The target was a DUF995 domain-containing protein from Paracoccaceae, possibly a single domain of the full protein.

Target sequence: MRALVALALLPGSALAETPLSAAEFEARSTGRTMTYARDGAVWGREQYLADRRVIWAFEGEACKYGAWQEPQPGLICFAYDDAPQDPSCWRFFDRSGKLFAQSEAAPEAGMLAVVEETPKGMVCGGLGA

Starting binder sequence: MEELIRAFYERYKGLNSSDFSNALYALVRKNPEEYASDPVFRELFGRSPGQREAMERALRKARAAQ

Co-folded model of the target and the binder:
């Protein structure tokens, strides 16, 4: 009766943070356009559409269109139409409501943070939708 | 500087342009102009259109972060 409380207080501080599942990421992102930044400068923007479709643009560059999937638990991989067989894979973390993204290929590059969210669609370079 | 640049290139040269630019940002972010002027840096990362695009993106982002 008394042994359960003491064990619950110690282990949690050492454990690795759990990334969002596909279901959690889909619920968090769909219907939003998110601005990603690092070191105080915008890296890019991504609009999250129905059916896991996306529109991505690096800051200052044209839009590209694609989709994401979860090939492994907690790994969110984006394949864009200009390089459909060459996905970019990320892990997403929710820290008190703020979303962070860590590259699977180069985790030492540091996380991107979502610094702005809007239900409005992106304005693509060259007057696209 | 040359040894760091070559080690980075060997480690990441197989990445797609987007992932390469993200990794390369980590290398150049604190002193982008020092890397931009380095002849080894420009030669190695200018070898293909995709690597050159990634280099230019990483430098642009690092300059914006200064």
């Amino acid at each position: 009766m008394r042994a359960l409380v003491a064990l619950a207080l110690l282990p949690g501080s050492a454990l690795a943070e759990t990334p969002l599942s596909a279901a959690e990421f889909e619920a968090r992102s769909t219907g939003r356009t998110m601005t990603y930044a690092r070191d105080g400068a915008v890296w890019g923007r991504e609009q999250y559409l129905a059916d896991r479709r996306v529109i991505w643009a690096f800051e200052g560059e044209a839009c590209k269109y694609g989709a994401w999937q979860e090939p492994q638990p907690g790994l969110i991989c984006f394949a864009y139409d200009d390089a459909p067989q060459d996905p970019s894979c990320w892990r997403f973390f929710d820290r008190s409501g703020k979303l962070f993204a860590q590259s699977e290929a180069a985790p030492e590059a540091g996380m991107l943070a979502v610094v702005e969210e809007t239900p409005k669609g992106m304005v693509c370079g060259g007057l696209g939708a | 500087m040359e040894e760091l640049i070559r080690a980075f290139y060997e480690r990441y040269k197989g990445l797609n342009s987007s992932d390469f630019s993200n990794a390369l940002y980590a290398l150049v972010r604190k002193n982008p102009e020092e890397y931009a002027s380095d002849p080894v840096f420009r030669e190695l990362f200018g070898r293909s259109p995709g690597q050159r695009e990634a280099m230019e993106r990483a430098l642009r982002k690092a300059r914006a972060a200064q």

All structures and binding outcomes here were predicted from modelled interfaces, and none was measured.

## Mutant 1: Arg57

Methionine went in place of Arg57, in the binder's last helix, and the predicted effect was strongly negative. Arginine had rested against the target's Phe58 and formed a salt bridge with its Glu61. Methionine kept the contact with the ring but had no charge to offer Glu61, so the lost ion pair was the likely cost. The starting sequence remained the working design.

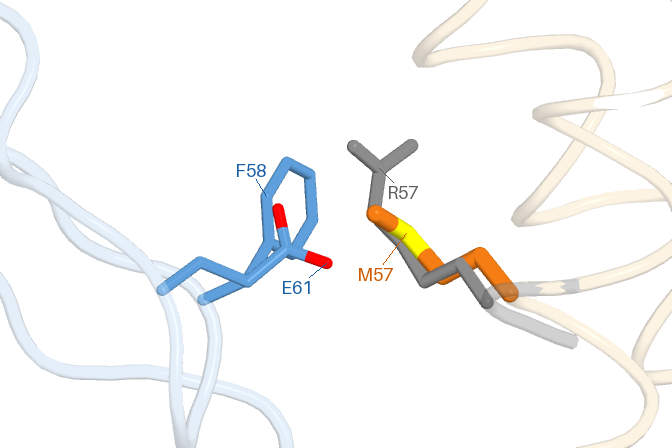
Methionine in place of Arg57 near target Phe58 and Glu61, with the old side chain gray, the new one orange and target residues blue. Only one of the repeated predictions is pictured each time, with dashes for its possible hydrogen bonds; the discussion ignores those that don't recur across predictions.

## Mutant 2: Asn22

With threonine in place of Asn22, in the second helix, the binder was more likely to bind, by the model. Asparagine had hydrogen-bonded to the target's Arg38 and leaned on Trp43. Threonine only brushed those residues, along with Trp90, Ser103, Ala106 and Ala109. Its compact shape may have suited this enclosed spot, though such light contacts did not clearly explain the gain. This mutant became the working design.

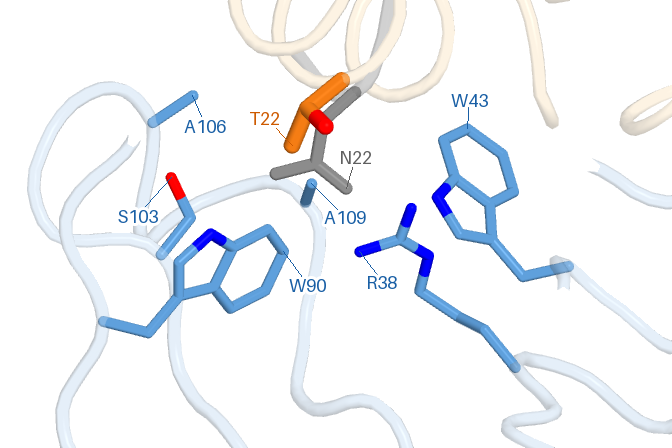
Threonine in place of Asn22, among target Arg38, Trp43, Trp90, Ser103, Ala106 and Ala109.

## Mutant 3: Ala64

Proline in place of Ala64, near the end of the last helix, had a large negative predicted effect. Alanine had just grazed the target's Ala41, and proline made no lasting contact. So small a loss seemed insufficient as a cause. More probably, proline's rigid ring and missing backbone NH disturbed the helix. Ala64 stayed.

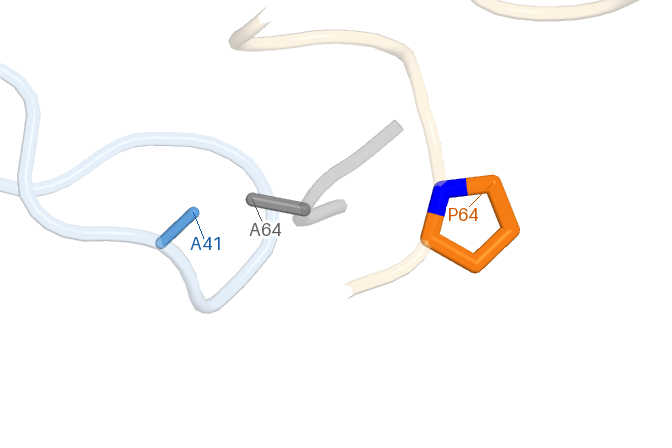
Proline in place of Ala64, beside target Ala41.

## Mutant 4: Ala65

The next swap put serine in place of Ala65, and the predicted effect was neutral. Alanine had sat against the target's Asp39, whereas serine lightly touched Arg38, Asp39 and Ala41. Its hydroxyl found no hydrogen bond, and the two small side chains appeared interchangeable. The swap was not kept.

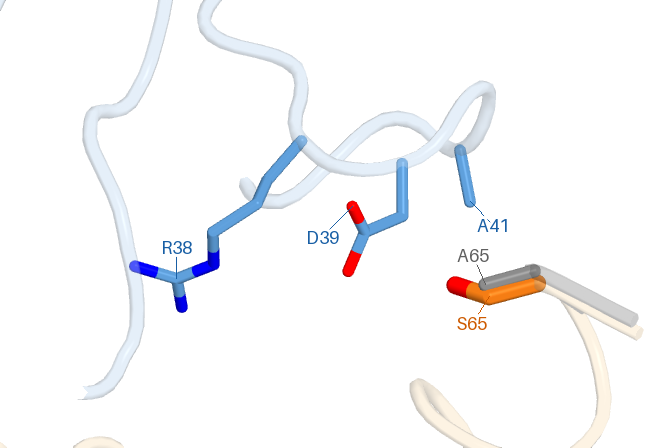
Serine in place of Ala65, near target Arg38, Asp39 and Ala41.

## Mutant 5: Tyr25, Glu53 and Arg57

This mutant combined histidine in place of Tyr25, lysine in place of Glu53 and asparagine in place of Arg57. It was far less likely to bind, by the model, and could not be placed reliably on the target.

In the working design, Tyr25 lay against the target's Arg38 and Trp43 and hydrogen-bonded to Asp39. Glu53 sat near the like-charged target Glu61, so lysine might have helped there, but asparagine at 57 could not preserve the salt bridge to that same glutamate. The damage could not be assigned to one swap, although it was consistent with mutant 1. All three were dropped.

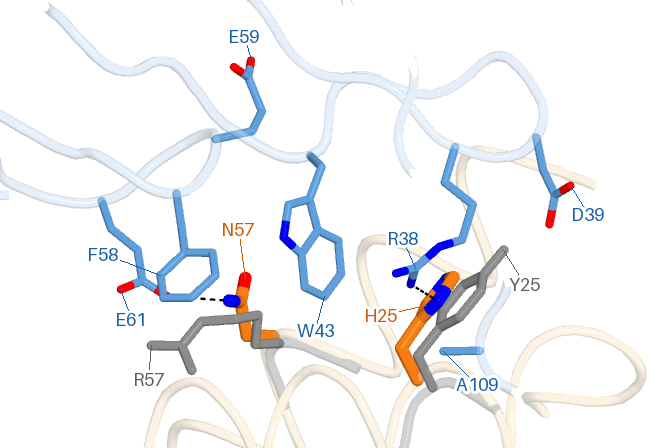
Histidine in place of Tyr25 and asparagine in place of Arg57, with target Arg38, Asp39, Trp43, Phe58 and Glu61.

## Mutant 6: Lys61

For valine in place of the binder's Lys61, in the last helix, the predicted effect was positive. Lysine had hydrogen-bonded to the backbone of the target's Trp43 and Glu59 while lying against the Trp43 side chain. Valine gave up the hydrogen bonds but kept the ring contact, and the binder's Ser21 and Arg57 now also met Trp43. A short hydrophobic side chain apparently let the binder close around the tryptophan more snugly. Val61 joined Thr22 in the working design.

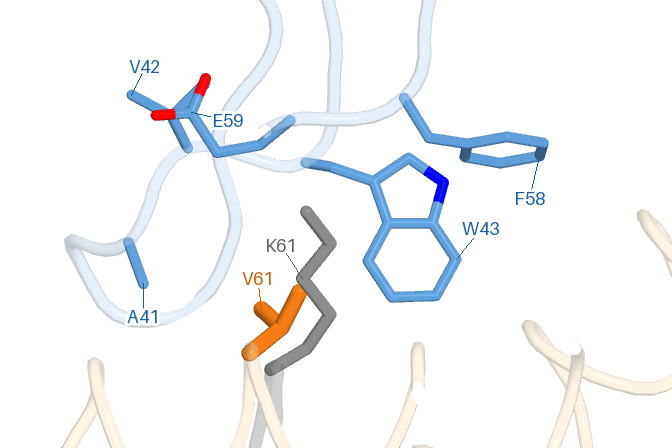
Valine in place of Lys61, with target Ala41, Val42, Trp43, Phe58 and Glu59.

## Mutant 7: Asp19, Tyr25 and Arg29

Three swaps were made along the second helix: serine in place of Asp19, lysine in place of Tyr25 and aspartate in place of Arg29. The predicted effect was severely negative, and no trustworthy bound arrangement emerged.

Asp19 had hydrogen-bonded to the target's Ser88, Tyr25 had covered Arg38, Asp39 and Trp43, and Arg29 had paired with Asp39. In the old arrangement, Lys25 would have brought positive charge near Arg38, and Asp29 would have faced another acid. Any of these changes could have contributed, and none was retained.

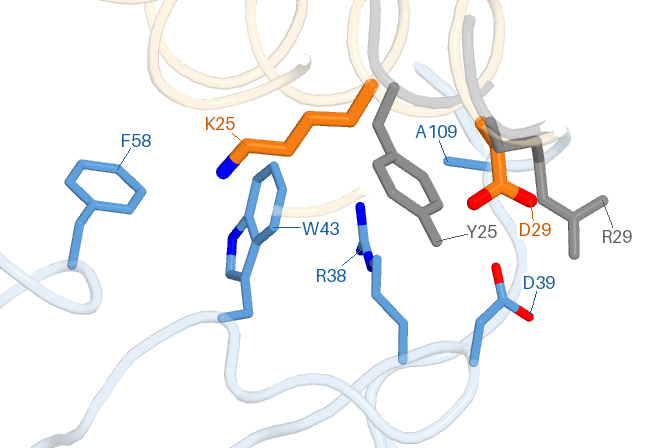
Lysine in place of Tyr25 and aspartate in place of Arg29, laid onto the earlier design's pose near target Arg38, Asp39 and Trp43.

## Mutant 8: Asp38

Asparagine in place of the binder's Asp38 left the mutant about as likely to bind, by the model. Neither side chain at this loop position had any persistent contact with the target, which probably made the charge unimportant. Elsewhere, the binder's Ser18 came against target Phe58 without evident benefit. The working design was unchanged.

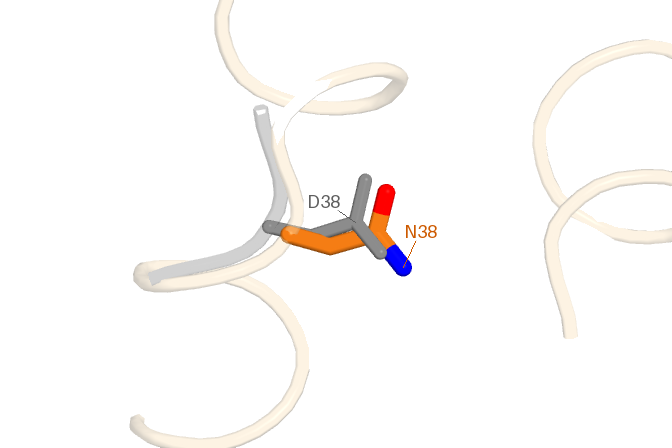
Asparagine in place of the binder's Asp38, with no target residue close enough to draw.

## Mutant 9: Tyr25

Histidine in place of Tyr25, this time alone, had a negative predicted effect. The smaller ring still lay against the target's Arg38 and Trp43, but it hydrogen-bonded to Arg38 and no longer reached Asp39. The binder's Ala65 also lost Asp39, and Ala26 lost Glu108.

New contacts, including a salt bridge from binder Arg11 to target Glu108, did not compensate. Tyrosine's length and hydroxyl seemed better suited to spanning this patch, and it stayed.

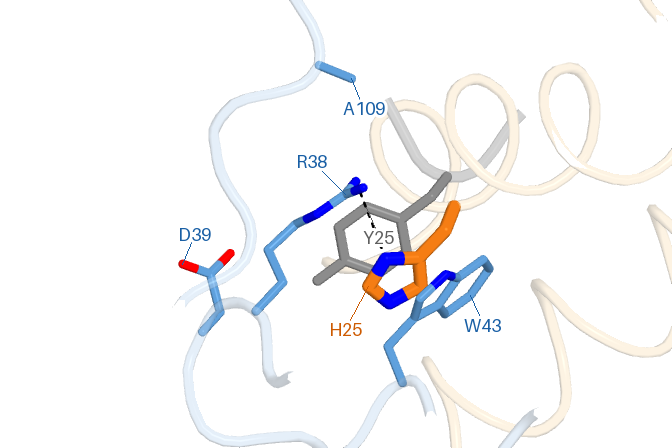
Histidine in place of Tyr25, with target Arg38, Asp39, Trp43 and Ala109.

## Mutant 10: Thr22

With aspartate in place of Thr22, the predicted effect was negligible. Where threonine had made only glancing contacts, aspartate formed a salt bridge with the target's Arg38 and pressed against Arg38 and Trp90. The cost of stripping water from a charged group in this enclosed spot may have cancelled the benefit. Threonine was retained.

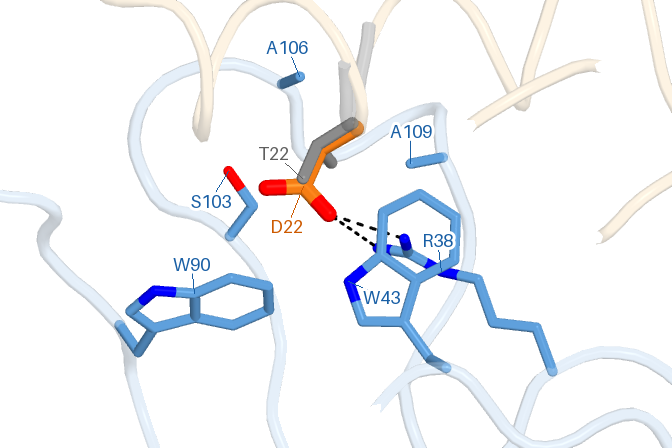
Aspartate in place of Thr22, among target Arg38, Trp43, Trp90 and Ala106.

## Mutant 11: Asp19

Glycine in place of Asp19 made the binder much less likely to bind, by the model. Aspartate had hydrogen-bonded to the target's Ser88 and fitted against Ser88 and Ala105. Glycine merely skimmed Ala105 and Ala106.

The binder's Ser17 and Ser18 picked up contacts with target Asp86 and Ser88, respectively, but Asn16 lost its hydrogen bond to the Asp86 backbone, Tyr25 lost its close fit against Asp39, and Ala26 lost Glu108. Removing the side chain seemed to unseat the second helix, which glycine may also have made more flexible. The swap was discarded.

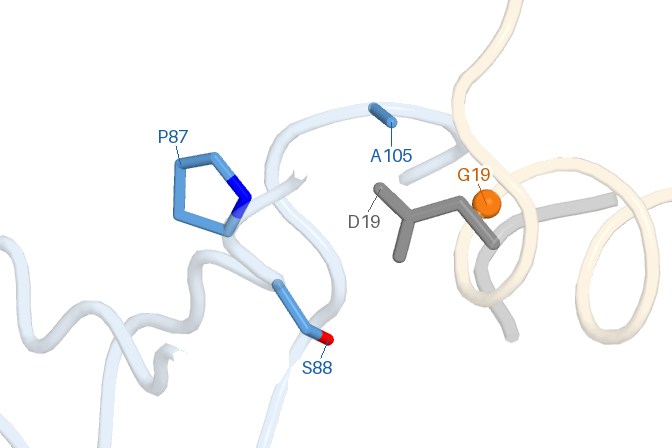
Glycine in place of Asp19, near target Pro87, Ser88 and Ala105.

## Mutant 12: Asp19

Serine was then tried alone in place of Asp19, and the predicted effect was negative. It made only faint contact with the target's Ser88 and Ala105 and did not reproduce the hydrogen bond. The penalty was smaller than with glycine, but a short hydroxyl side chain apparently lacked the carboxylate's reach. Asp19 remained.

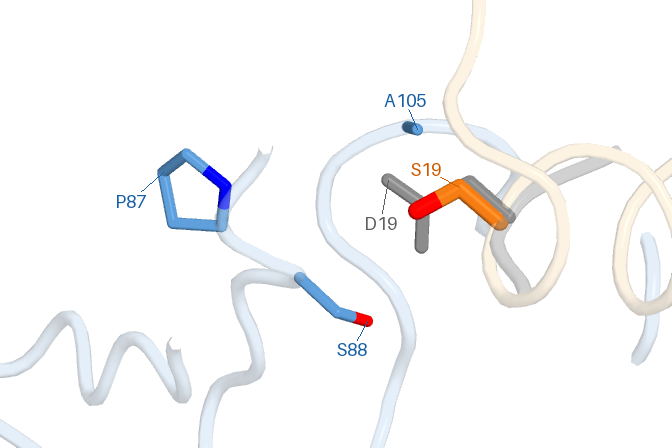
Serine in place of Asp19, near target Pro87, Ser88 and Ala105.

## Mutant 13: Glu53

Aspartate in place of Glu53, in the last helix, had essentially no predicted effect. The shorter acid withdrew from the target's Glu61 and made no regular contact, while binder Ser18 gained a contact with target Phe58. The like-charge approach had presumably cost little, and the working design kept its glutamate.

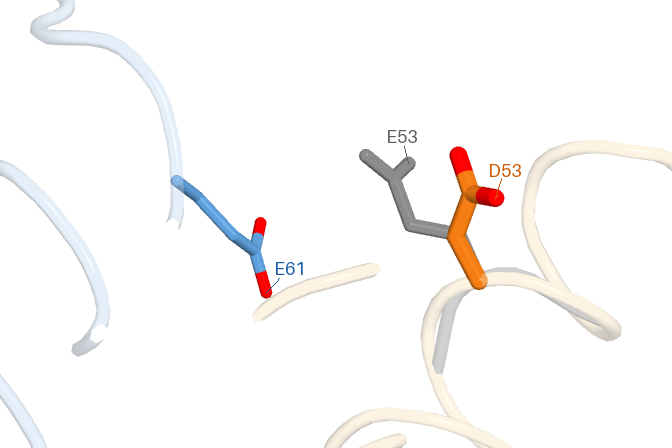
Aspartate in place of Glu53, near target Glu61.

## Mutant 14: Ser21

The mutant with asparagine in place of Ser21 was less likely to bind, by the model. Serine had rested on the target's Trp43, and asparagine touched both Trp43 and Phe58. The binder's Ser18 and Thr22 gained hydrogen bonds to target Ser88 and Arg38, but its Leu15 lost Ala105 and its Asn16 lost the bond to the Asp86 backbone. The bulkier side chain may have shifted the second helix at the expense of the preceding loop. Serine stayed.

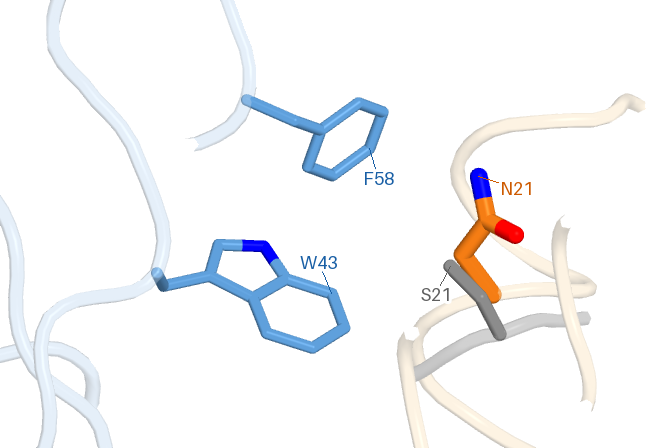
Asparagine in place of Ser21, against target Trp43 and Phe58.

## Mutant 15: Ala64

Valine in place of Ala64 produced no appreciable predicted change. It made fuller contact with the target's Ala41 than alanine had, evidently to little advantage. This tolerance supported the idea that proline's problem had been the backbone rather than added bulk. Valine was not carried forward.

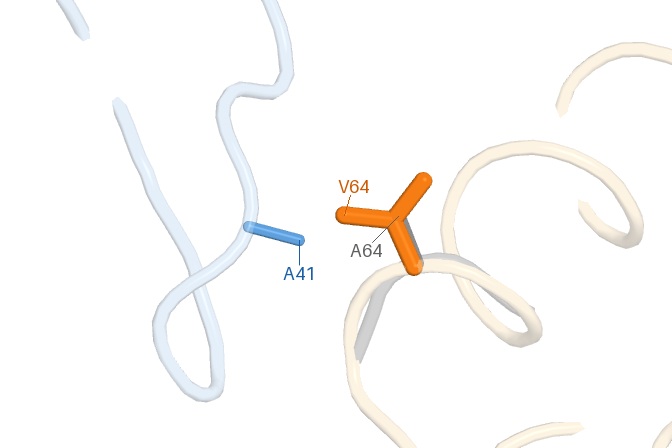
Valine in place of Ala64, beside target Ala41.

## Mutant 16: Arg11, Tyr12 and Ala26

Glutamine went in place of both Arg11 and Tyr12, in the first helix, with lysine in place of Ala26. The combined predicted effect was negative. Arg11 had lightly touched the target's Glu108 and Tyr12 had hydrogen-bonded to it, but neither glutamine engaged the target. Lys26 lay against Glu108 and Ala109 as alanine had, without forming a salt bridge.

The binder's Leu15 also lost target Ala105, and Arg57 lost Trp43. Releasing Glu108 from the first helix was a plausible cause, though the swaps were not separated. All were set aside.

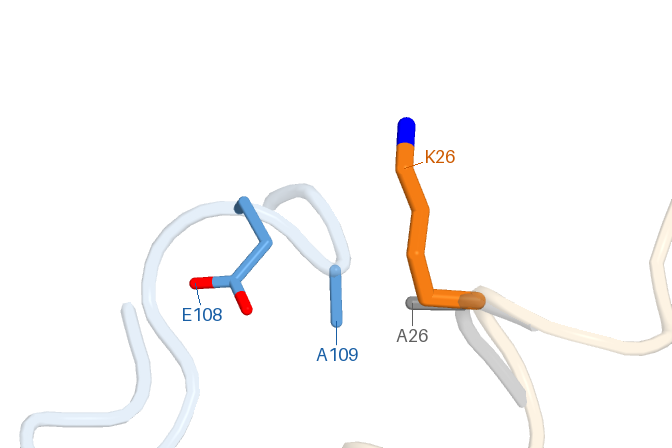
Lysine in place of Ala26, near target Glu108 and Ala109.

## Mutant 17: Ala65

Lysine in place of Ala65 left the binder less likely to bind, by the model. Like alanine, it lay against the target's Asp39, and no salt bridge formed despite the opposite charges. The contacts did not explain the decline, although the tolerance of serine suggested a preference for small residues. Alanine was kept.

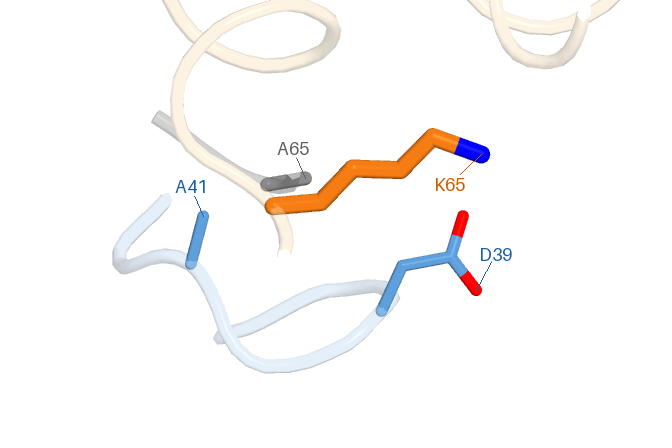
Lysine in place of Ala65, near target Asp39 and Ala41.

## Mutant 18: Ala26, Glu34 and Gly50

This mutant carried glycine in place of Ala26, arginine in place of Glu34 and glutamate in place of Gly50, and the predicted effect was positive. Alanine had sat against the target's Glu108 and Ala109, whereas glycine only grazed Ala109. Positions 34 and 50, in the third and last helices, stayed clear of the target before and after.

The binder's Ser18 gained a contact with target Phe58, and Thr22 a hydrogen bond to Arg38. Less bulk at 26 may have let the second helix settle, or the distant swaps may have steadied the fold, but no swap could be credited individually. All three entered the working design.

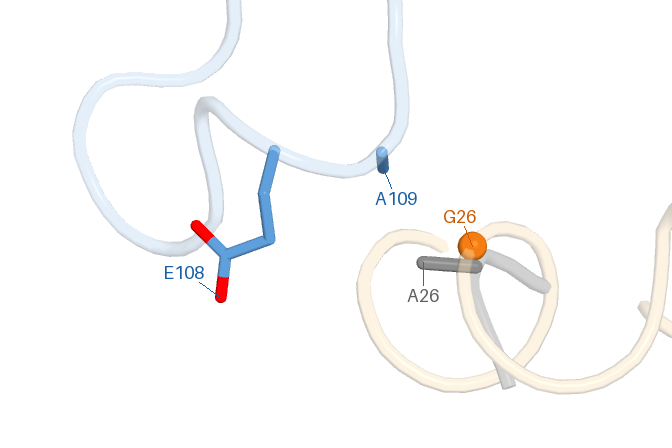
Glycine in place of Ala26, near target Glu108 and Ala109.

## Mutant 19: Arg60

With asparagine in place of Arg60, the binder was about equally likely to bind, by the model. Arginine had formed a salt bridge with the target's Glu61 and a hydrogen bond to the Glu59 backbone, and asparagine made neither. The loss may have mattered little because Arg57 was still available to pair with Glu61. The swap was not adopted.

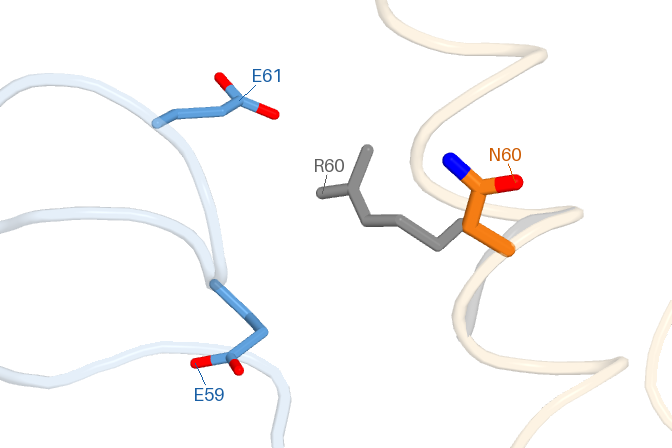
Asparagine in place of Arg60, near target Glu59 and Glu61.

## The final design

The best design overall was mutant 18, which differed from the start by Thr22, Gly26, Arg34, Glu50 and Val61. By the model, it was far more likely to bind than the starting sequence, and its interface was predicted with confidence.

Final binder sequence: MEELIRAFYERYKGLNSSDFSTALYGLVRKNPERYASDPVFRELFGRSPEQREAMERALRVARAAQ

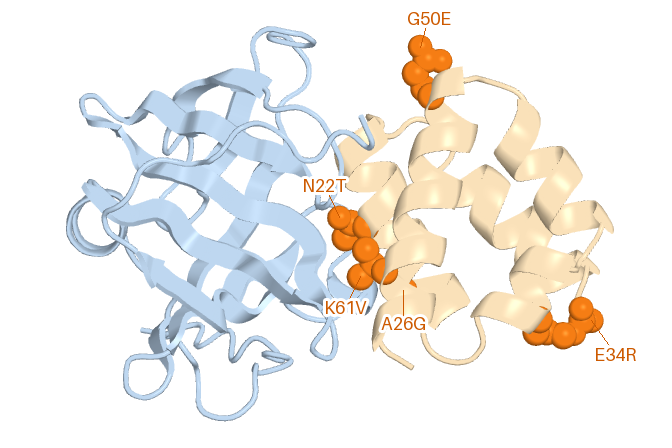
The whole final complex, with the target pale blue, the binder pale orange and the side chains that differ from the start as orange spheres.

## What the predictions favored

The predictions favored a close fit around the target's Trp43 and Phe58, supplied by the binder's second and last helices. This meant a small serine at binder position 21, a compact hydrophobic valine at 61 and arginine at 57, which lay against both rings and paired with target Glu61. Arg60 was dispensable despite its own salt bridge.

Along the second helix, the model preferred aspartate at 19 to reach target Ser88, and tyrosine at 25 to span Arg38, Asp39 and Trp43. Threonine or aspartate served at 22, next to target Arg38. The final interface also had binder Arg29 on target Asp39, Arg11 and Tyr12 on Glu108, Leu15 on Ala105, Asn16 on the backbone of Asp86 and Pro87, and Ser18 on Phe58, though none was tested alone. Glycine at 26 was favored only in company with Arg34 and Glu50.

The swaps to avoid, by these predictions, were those that shortened the side chain at 19 or 25, removed the charge at 57, enlarged 21, or put proline at 64 or lysine at 65. An extra salt bridge or hydrogen bond did not by itself raise predicted binding, and the model appeared to care more about keeping the helices well seated on the target.